# Substitutions in a minibinder against FlaF

The target is the flagellar biosynthesis regulatory protein FlaF from a Rhodospirillaceae bacterium.

Target sequence: MTPVQGYNKANFVTSSERQLEAQALTHVALLMNQALIANDRDALVGMVTLNNRLWLFFYSQIESKQVILPPDVEKNIVNLVAYIMKVAPMAFSGDVNTIRSLVSINHHIAAGLSEGPADDARPSESATLSVGLSA

Starting binder sequence: ETAIEALEKLLDYLDKIENEGDVTAEMIAEAYLDLLKIIRKARRDGDDDEAVKKLAEKARIKLLRLEAKVIEKIREQ

Folding the sequences together gives this model.
């Protein structure tokens, strides 16, 4: 058993857990987008709040070592959480570009989770688009 | 509280809100978070056998169904 294989056995997210995380991300993204389209400020504030809680949960799992990811994937997730927290005031005020960025981030990460193991450390394809991730 | 007990409580709750027809987006988001927490605790505690996995999968699928109902209600507005 290689050190990487032992690492994967410890606390990596399983396939079923990745599906659940992808669903949660997609659900909140859909509802943020619907609140934006409906111009429903109370719903938007509520959904952005739930999105923040979801991402803080992911962060807490990494920090507590309950989820162990490849180092560059972990760094990307931590950077995304930092961005999400930084733009939260803009999102709460209803800024359309910020909300669309949050929706895009959730969809992008959900798609990566649904495709298999956390292999998002592959080519830093979307790293330069962290604000408005579309792929 | 065991993982099975927590999952059965969650499933009962999901059945209740489905039958009552008062499902909200917030309830679904909270349920996703609760399910994630239950699963992660079960794995950490070594309490994530096949029965736990089956109940968790059932809850995941039920949440997809509830989400569809919430979306349908929004579109009827």
């Amino acid at each position: 058993m290689t050190p990487v294989q032992g690492y994967n056995k410890a606390n990596f997210v399983t396939s079923s857990e990745r599906q659940l995380e992808a669903q949660a991300l997609t659900h909140v993204a859909l509802l943020m987008n619907q609140a934006l389209i409906a111009n429903d400020r109370d719903a938007l504030v509520g959904m952005v709040t739930l999105n923040n809680r979801l991402w803080l949960f992911f962060y807490s799992q990494i920090e507590s070592k309950q989820v162990i990811l490849p180092p560059d994937v972990e760094k990307n997730i931590v950077n995304l959480v930092a961005y999400i927290m930084k733009v939260a005031p803009m999102a709460f005020s209803g800024d359309v570009n910020t909300i669309r960025s949050l929706v895009s981030i959730n969809h992008h990460i959900a798609a990566g989770l649904s495709e298999g193991p956390a292999d998002d450390a592959r080519p830093s394809e979307s790293a330069t688009l962290s604000v408005g991730l579309s792929a | 509280e065991t993982a099975i007990e927590a999952l059965e409580k969650l499933l009962d709750y999901l059945d209740k809100i489905e039958n009552e027809g008062d499902v909200t987006a917030e309830m679904i988001a909270e349920a996703y978070l609760d399910l994630l927490k239950i699963i992660r605790k079960a794995r950490r505690d070594g309490d994530d056998d096949e029965a736990v996995k089956k109940l968790a999968e059932k809850a995941r699928i039920k949440l997809l169904r509830l989400e569809a109902k919430v979306i349908e209600k929004i579109r009827e507005q």

All structures here are predicted, and every change in binding is computed, not measured.

## Step 1: Tyrosine in place of Glu26

The binder's Glu26, on helix 2, rests against the target's Met47 and Leu50. With tyrosine here, predicted affinity is about the same. The ring keeps both contacts and reaches FlaF's Gly46, apparently to little benefit, so glutamate stays.

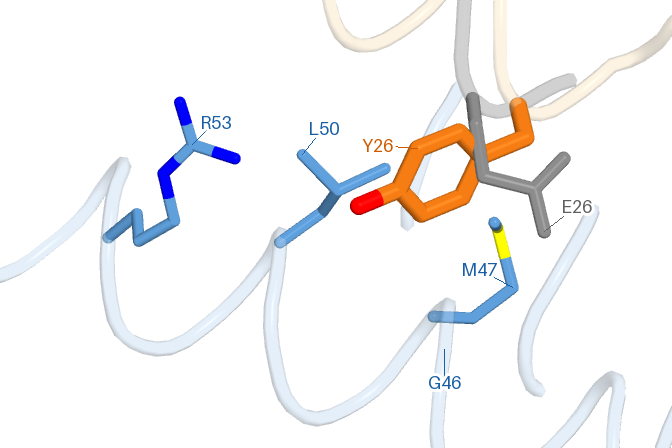
Tyrosine (orange) in place of Glu26 (gray), with the target's Gly46, Met47, Leu50 and Arg53 in blue. Throughout, dashed lines are the polar contacts of just the one model drawn; some don't hold up in repeat predictions, and the text doesn't count them.

## Step 2: Alanine in place of Arg44

Toward the other end of helix 2, Arg44 hydrogen bonds to the target's Gln66. The alanine variant ranks level with the starting design and is not kept. Alanine still touches Gln66 without the hydrogen bond, suggesting that this bond contributes little.

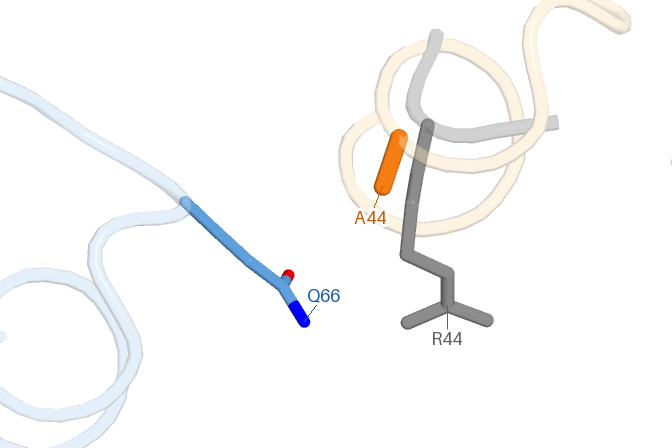
Alanine in place of Arg44, with the target's Gln66.

## Step 3: Methionine in place of Leu33

Leu33, midway along the binder's helix 2, lies against FlaF's Arg53, Leu54 and Phe57. Predicted affinity rises sharply with methionine, making this the best design so far.

Met33 retains the contacts with Leu54 and Phe57, while the binder's Glu30 settles against the target's Arg53, and its Leu36 and Arg40 against the target's Glu17. A different hydrophobic shape may seat the helix better, though the contacts alone do not explain so large a gain.

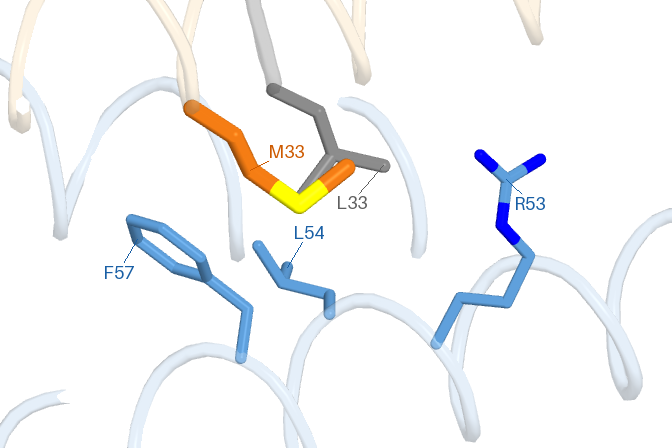
Methionine in place of Leu33, with the target's Arg53, Leu54 and Phe57.

## Step 4: Glutamate in place of Arg43

On helix 2, Arg43 forms a salt bridge with FlaF's Glu17 and a hydrogen bond to the backbone of its Phe12. The glutamate variant is expected to be a much weaker binder and is dropped. Glu43 touches the target's Val13 but puts a negative charge near Glu17, probably turning attraction into repulsion.

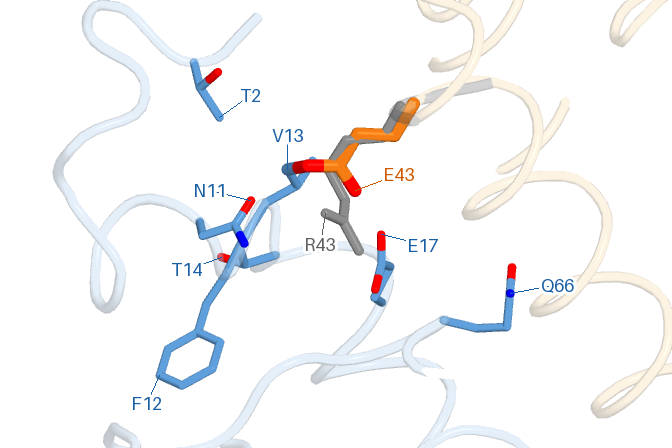
Glutamate in place of Arg43, with target residues including Phe12, Val13 and Glu17.

## Step 5: Histidine in place of Leu36

The binder's Leu36, on helix 2, nestles among the target's Glu17, Leu20, Glu21 and Phe57. Histidine makes predicted affinity fall steeply, so leucine stays. No reliable binding arrangement emerges, leaving no new contacts to read. A rigid, polar ring plausibly fits poorly against the hydrophobic Leu20 and Phe57.

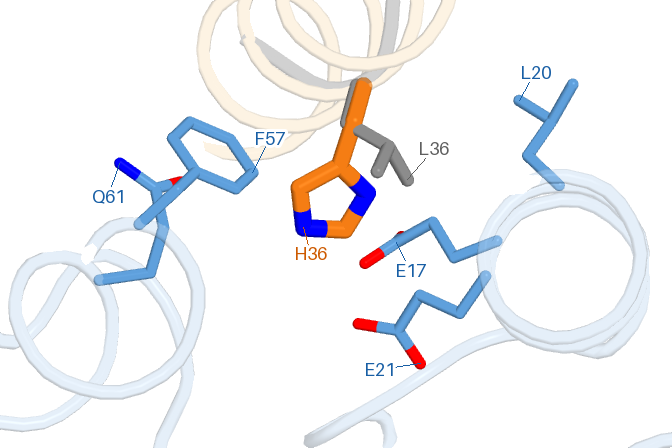
Histidine in place of Leu36, overlaid on the earlier design's pose, with the target's Glu17, Leu20, Glu21 and Phe57.

## Step 6: Phenylalanine in place of Arg60

From helix 3, Arg60 lies along FlaF's Gln19, Leu20 and Gln23, hydrogen bonding to the last. Phenylalanine ranks far worse and is set aside.

The ring touches the target's Phe12, Leu20 and Gln23 but cannot supply the hydrogen bond, and the binder's Tyr32 also loses its bond to Gln23. These losses likely outweigh new hydrogen bonds from the binder's Glu67 to the target's Gln23 and His27.

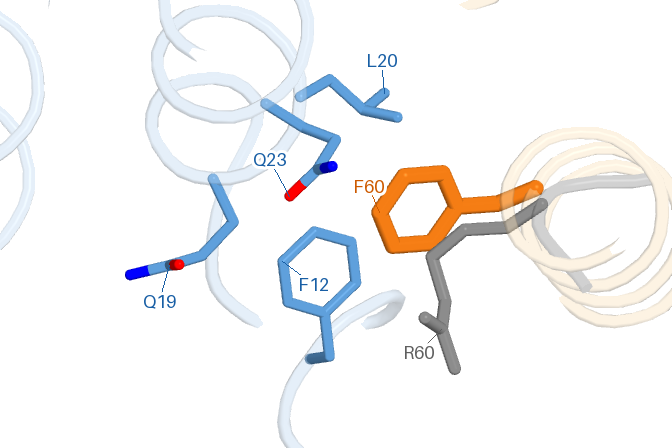
Phenylalanine in place of Arg60, with the target's Phe12, Gln19, Leu20 and Gln23.

## Step 7: Tyrosine in place of Leu35

Leu35, on helix 2, meets the target's Leu20. Tyrosine is expected to reduce affinity greatly and is not adopted. It still touches Leu20, but the binder's Arg60 loses its hold on FlaF's Gln23, hydrogen bond included. The bulkier ring may disturb how the neighboring helix meets the target.

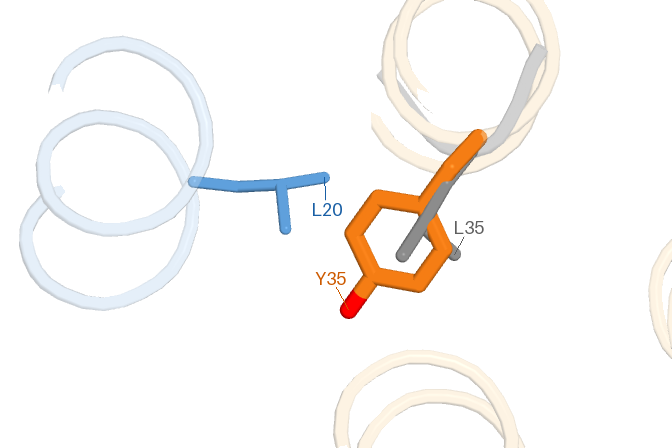
Tyrosine in place of Leu35, with the target's Leu20.

## Step 8: Leucine in place of Arg60

This substitution puts a shorter, nonpolar side chain where Arg60 spans the target's Gln19, Leu20 and Gln23. Predicted affinity decreases sharply, and arginine remains. Leucine reaches Gln19 and Leu20 but not Gln23, and the binder's Tyr32 again loses its bond to that glutamine. Hydrophobic contact seems a poor replacement for this polar network.

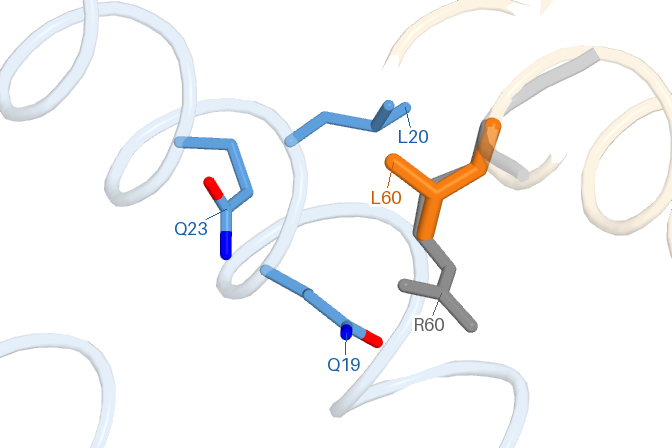
Leucine in place of Arg60, with the target's Gln19, Leu20 and Gln23.

## Step 9: Asparagine in place of Leu36

Asparagine is close in size to Leu36, which sits against FlaF's Glu17, Leu20, Glu21 and Phe57. The variant ranks far worse than the best design so far and is discarded. Its placement on the target is too uncertain to assign contacts. Together with histidine, it suggests that this site needs a nonpolar side chain, since burying a polar group costs it hydrogen bonds to water.

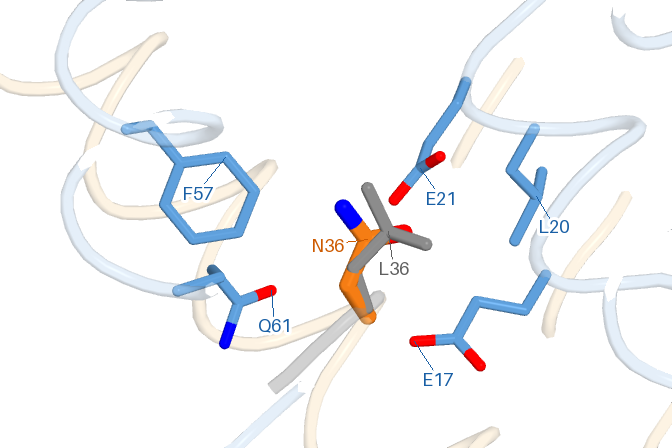
Asparagine in place of Leu36, with the target's Glu17, Leu20, Glu21 and Phe57.

## Step 10: Tryptophan in place of Ala29

The small Ala29 on helix 2 touches the target's Leu50. With tryptophan, the design is expected to be a weaker binder, so alanine is retained.

Trp29 contacts FlaF's Leu50, Arg53 and Leu54 and hydrogen bonds to the Leu50 backbone. However, the binder's Glu30 loses its salt bridge to Arg53. The large ring may displace more than it contributes.

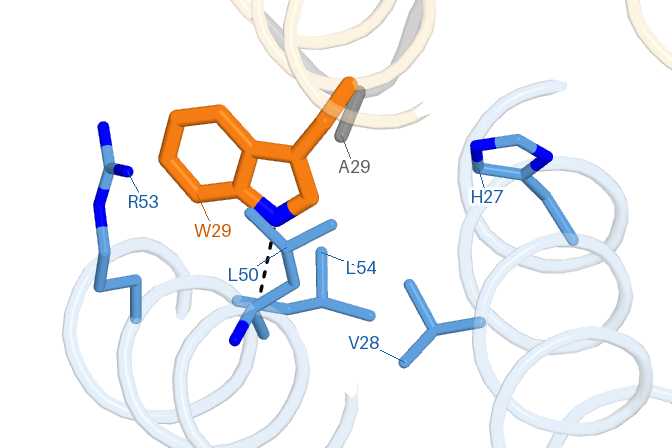
Tryptophan in place of Ala29, with target residues including Leu50, Arg53 and Leu54.

## Step 11: Phenylalanine in place of Glu67

In the best design so far, Glu67 on helix 3 leans on the target's His27 without a hydrogen bond. Predicted affinity increases with phenylalanine, which is carried forward alongside Met33.

The ring covers FlaF's His27, Leu30 and Leu31, a largely hydrophobic patch that probably suits it better than a carboxylate. The binder's Tyr32 also gains a hydrogen bond to His27 and its Ile71 reaches the target's Gln34, although its Ala25 and Ile28 give up interactions with His27.

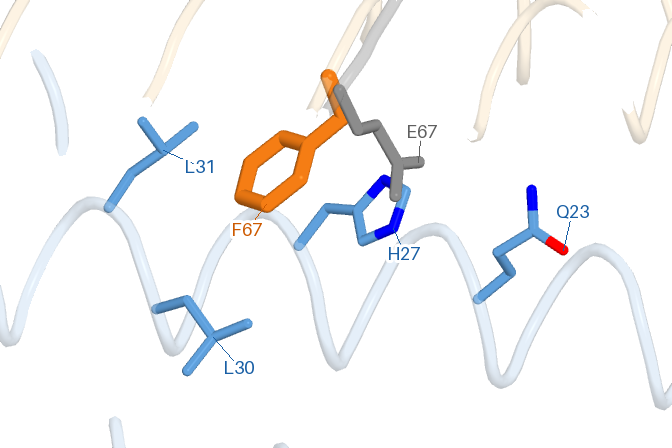
Phenylalanine in place of Glu67, with the target's Gln23, His27, Leu30 and Leu31.

## Step 12: Tyrosine in place of Arg60

The binder's Arg60 still lies along FlaF's Gln19, Leu20 and Gln23, now bonding to Gln23 through both backbone and side chain. Tyrosine brings a large fall in predicted affinity and is rejected. The complex cannot be modelled with confidence, so the cause is uncertain, but a hydroxyl on a stiff ring may not reproduce arginine's flexible reach.

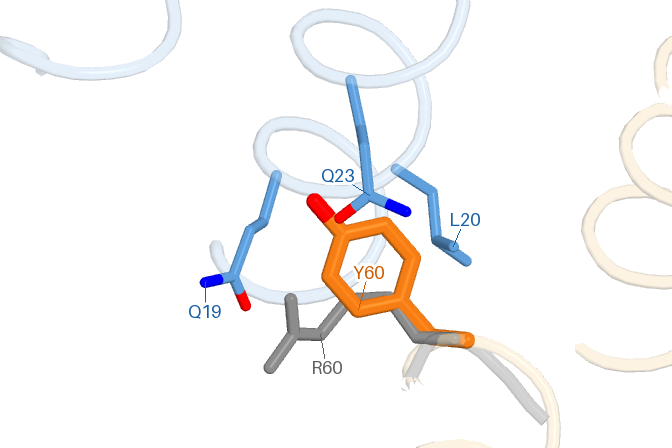
Tyrosine in place of Arg60, overlaid on the earlier design's pose, with the target's Gln19, Leu20 and Gln23.

## Step 13: Leucine in place of Arg44

At this stage the binder's Arg44 only grazes the target's Ala10, Asn11 and Gln66. Leucine leaves predicted affinity essentially unchanged and is not carried forward. It rests against Gln66, while the binder's Arg43 trades a hydrogen bond to the Ala10 backbone for one to the Gln66 backbone. As with alanine, position 44 looks peripheral.

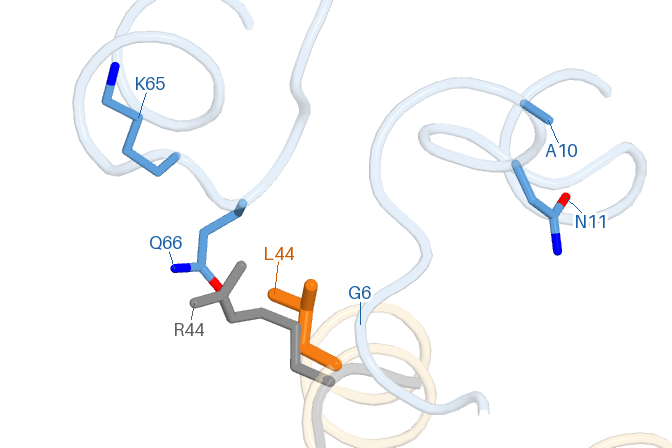
Leucine in place of Arg44, with target residues including Ala10, Asn11 and Gln66.

## Step 14: Phenylalanine in place of Tyr32

Tyr32, on helix 2, lies across FlaF's Leu20, Gln23, Ala24 and His27, hydrogen bonding to Gln23 and His27. Removing its hydroxyl is expected to reduce affinity, so tyrosine stays. Phenylalanine touches the same residues without those bonds, which points to the hydroxyl as a contributor in its own right.

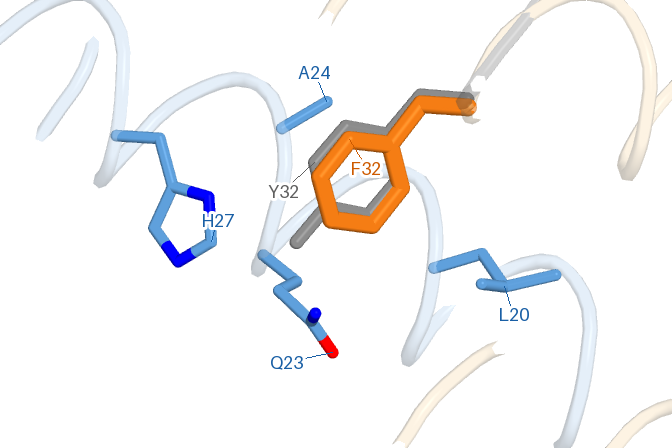
Phenylalanine in place of Tyr32, with the target's Leu20, Gln23, Ala24 and His27.

## Step 15: Asparagine in place of Arg40

Arg40 extends from helix 2 to form salt bridges with the target's Glu17 and Glu21 and a hydrogen bond with its Gln61. Asparagine ranks worse and is left behind. The binder adopts a different pose, in which Asn40 has no consistent partner on FlaF. A short, neutral side chain presumably cannot hold the acidic patch.

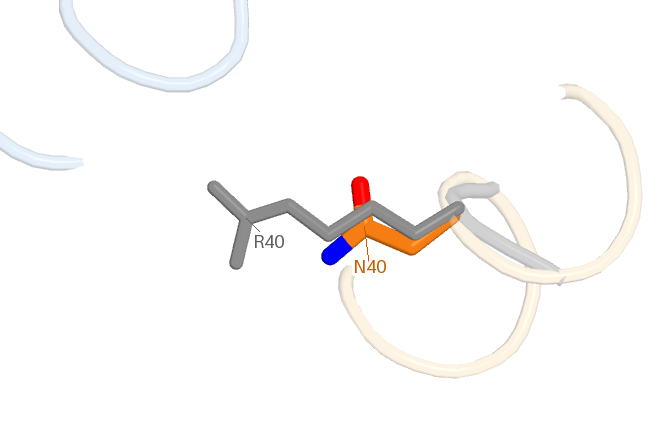
Asparagine in place of Arg40, with the earlier binder overlaid on the new pose and no target residue near enough to draw.

## Step 16: Glutamine in place of Arg43

The binder's Arg43 now hydrogen bonds to the target's backbone at Lys9, Ala10 and Phe12, besides pairing with its Glu17. Predicted affinity falls steeply with glutamine, and arginine is kept. The pose changes, and Gln43 makes no lasting contact with FlaF. Since a neutral replacement also fares badly, glutamate's earlier result probably reflects the loss of arginine's interactions as well as any repulsion.

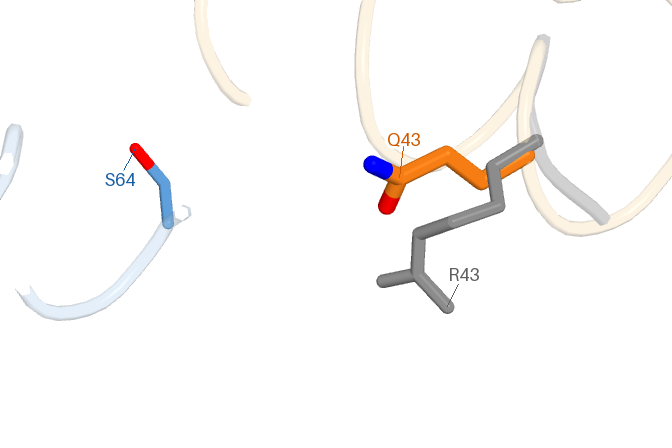
Glutamine in place of Arg43, with the earlier binder overlaid on the new pose and the target's Ser64.

## Step 17: Isoleucine in place of Met33

In the best design so far, Met33 touches the target's Phe57. Isoleucine ranks about the same, so methionine stays. Ile33 contacts FlaF's Arg53, Leu54 and Phe57, just as the original leucine did, so the contact partners do not explain why leucine ranks so far below methionine.

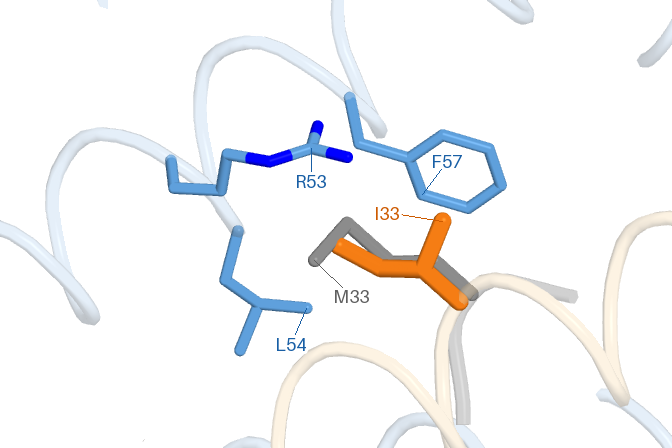
Isoleucine in place of Met33, with the target's Arg53, Leu54 and Phe57.

## The resulting design

The best design overall has methionine in place of Leu33 and phenylalanine in place of Glu67. It is expected to be a much stronger binder than the starting design, and its interface is predicted with confidence.

Final binder sequence: ETAIEALEKLLDYLDKIENEGDVTAEMIAEAYMDLLKIIRKARRDGDDDEAVKKLAEKARIKLLRLFAKVIEKIREQ

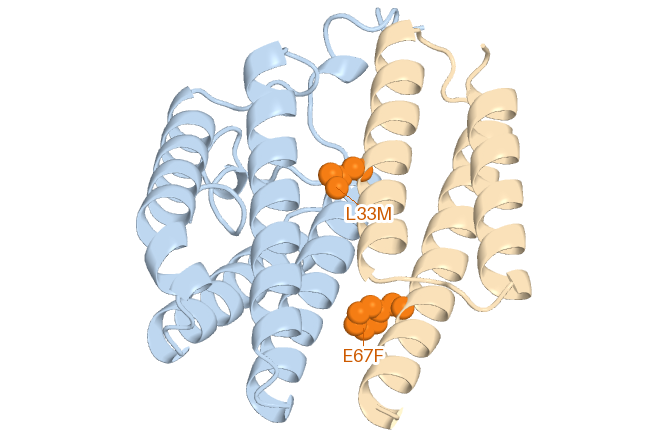
The final complex, with FlaF in pale blue, the binder in pale orange and its Met33 and Phe67 side chains as orange spheres.

## What FlaF wants from a binder

The predictions favor a hydrophobic center flanked by specific polar interactions. In the center, the binder's Leu36 meets the target's Leu20 and Phe57, and either methionine or isoleucine at binder position 33 adds contact with Phe57. On helix 3, phenylalanine at position 67 suits the patch formed by FlaF's His27, Leu30 and Leu31.

The favored polar residues are arginines at binder positions 40 and 43, facing the acidic patch of FlaF's Glu17 and Glu21, along with Arg60 and Tyr32, which hydrogen bond to the target's Gln23. The tyrosine also bonds to the target's His27. Binder positions 26 and 44 appear tolerant of the substitutions tried.

The predictions argue against polar side chains at binder position 36, neutral or acidic ones at 43, and aromatic or aliphatic ones at 60. They also disfavor asparagine at 40 and the loss of the hydroxyl at 32. Large rings at 29 and 35 are best avoided too, as they appear to cost nearby residues their salt bridges or hydrogen bonds.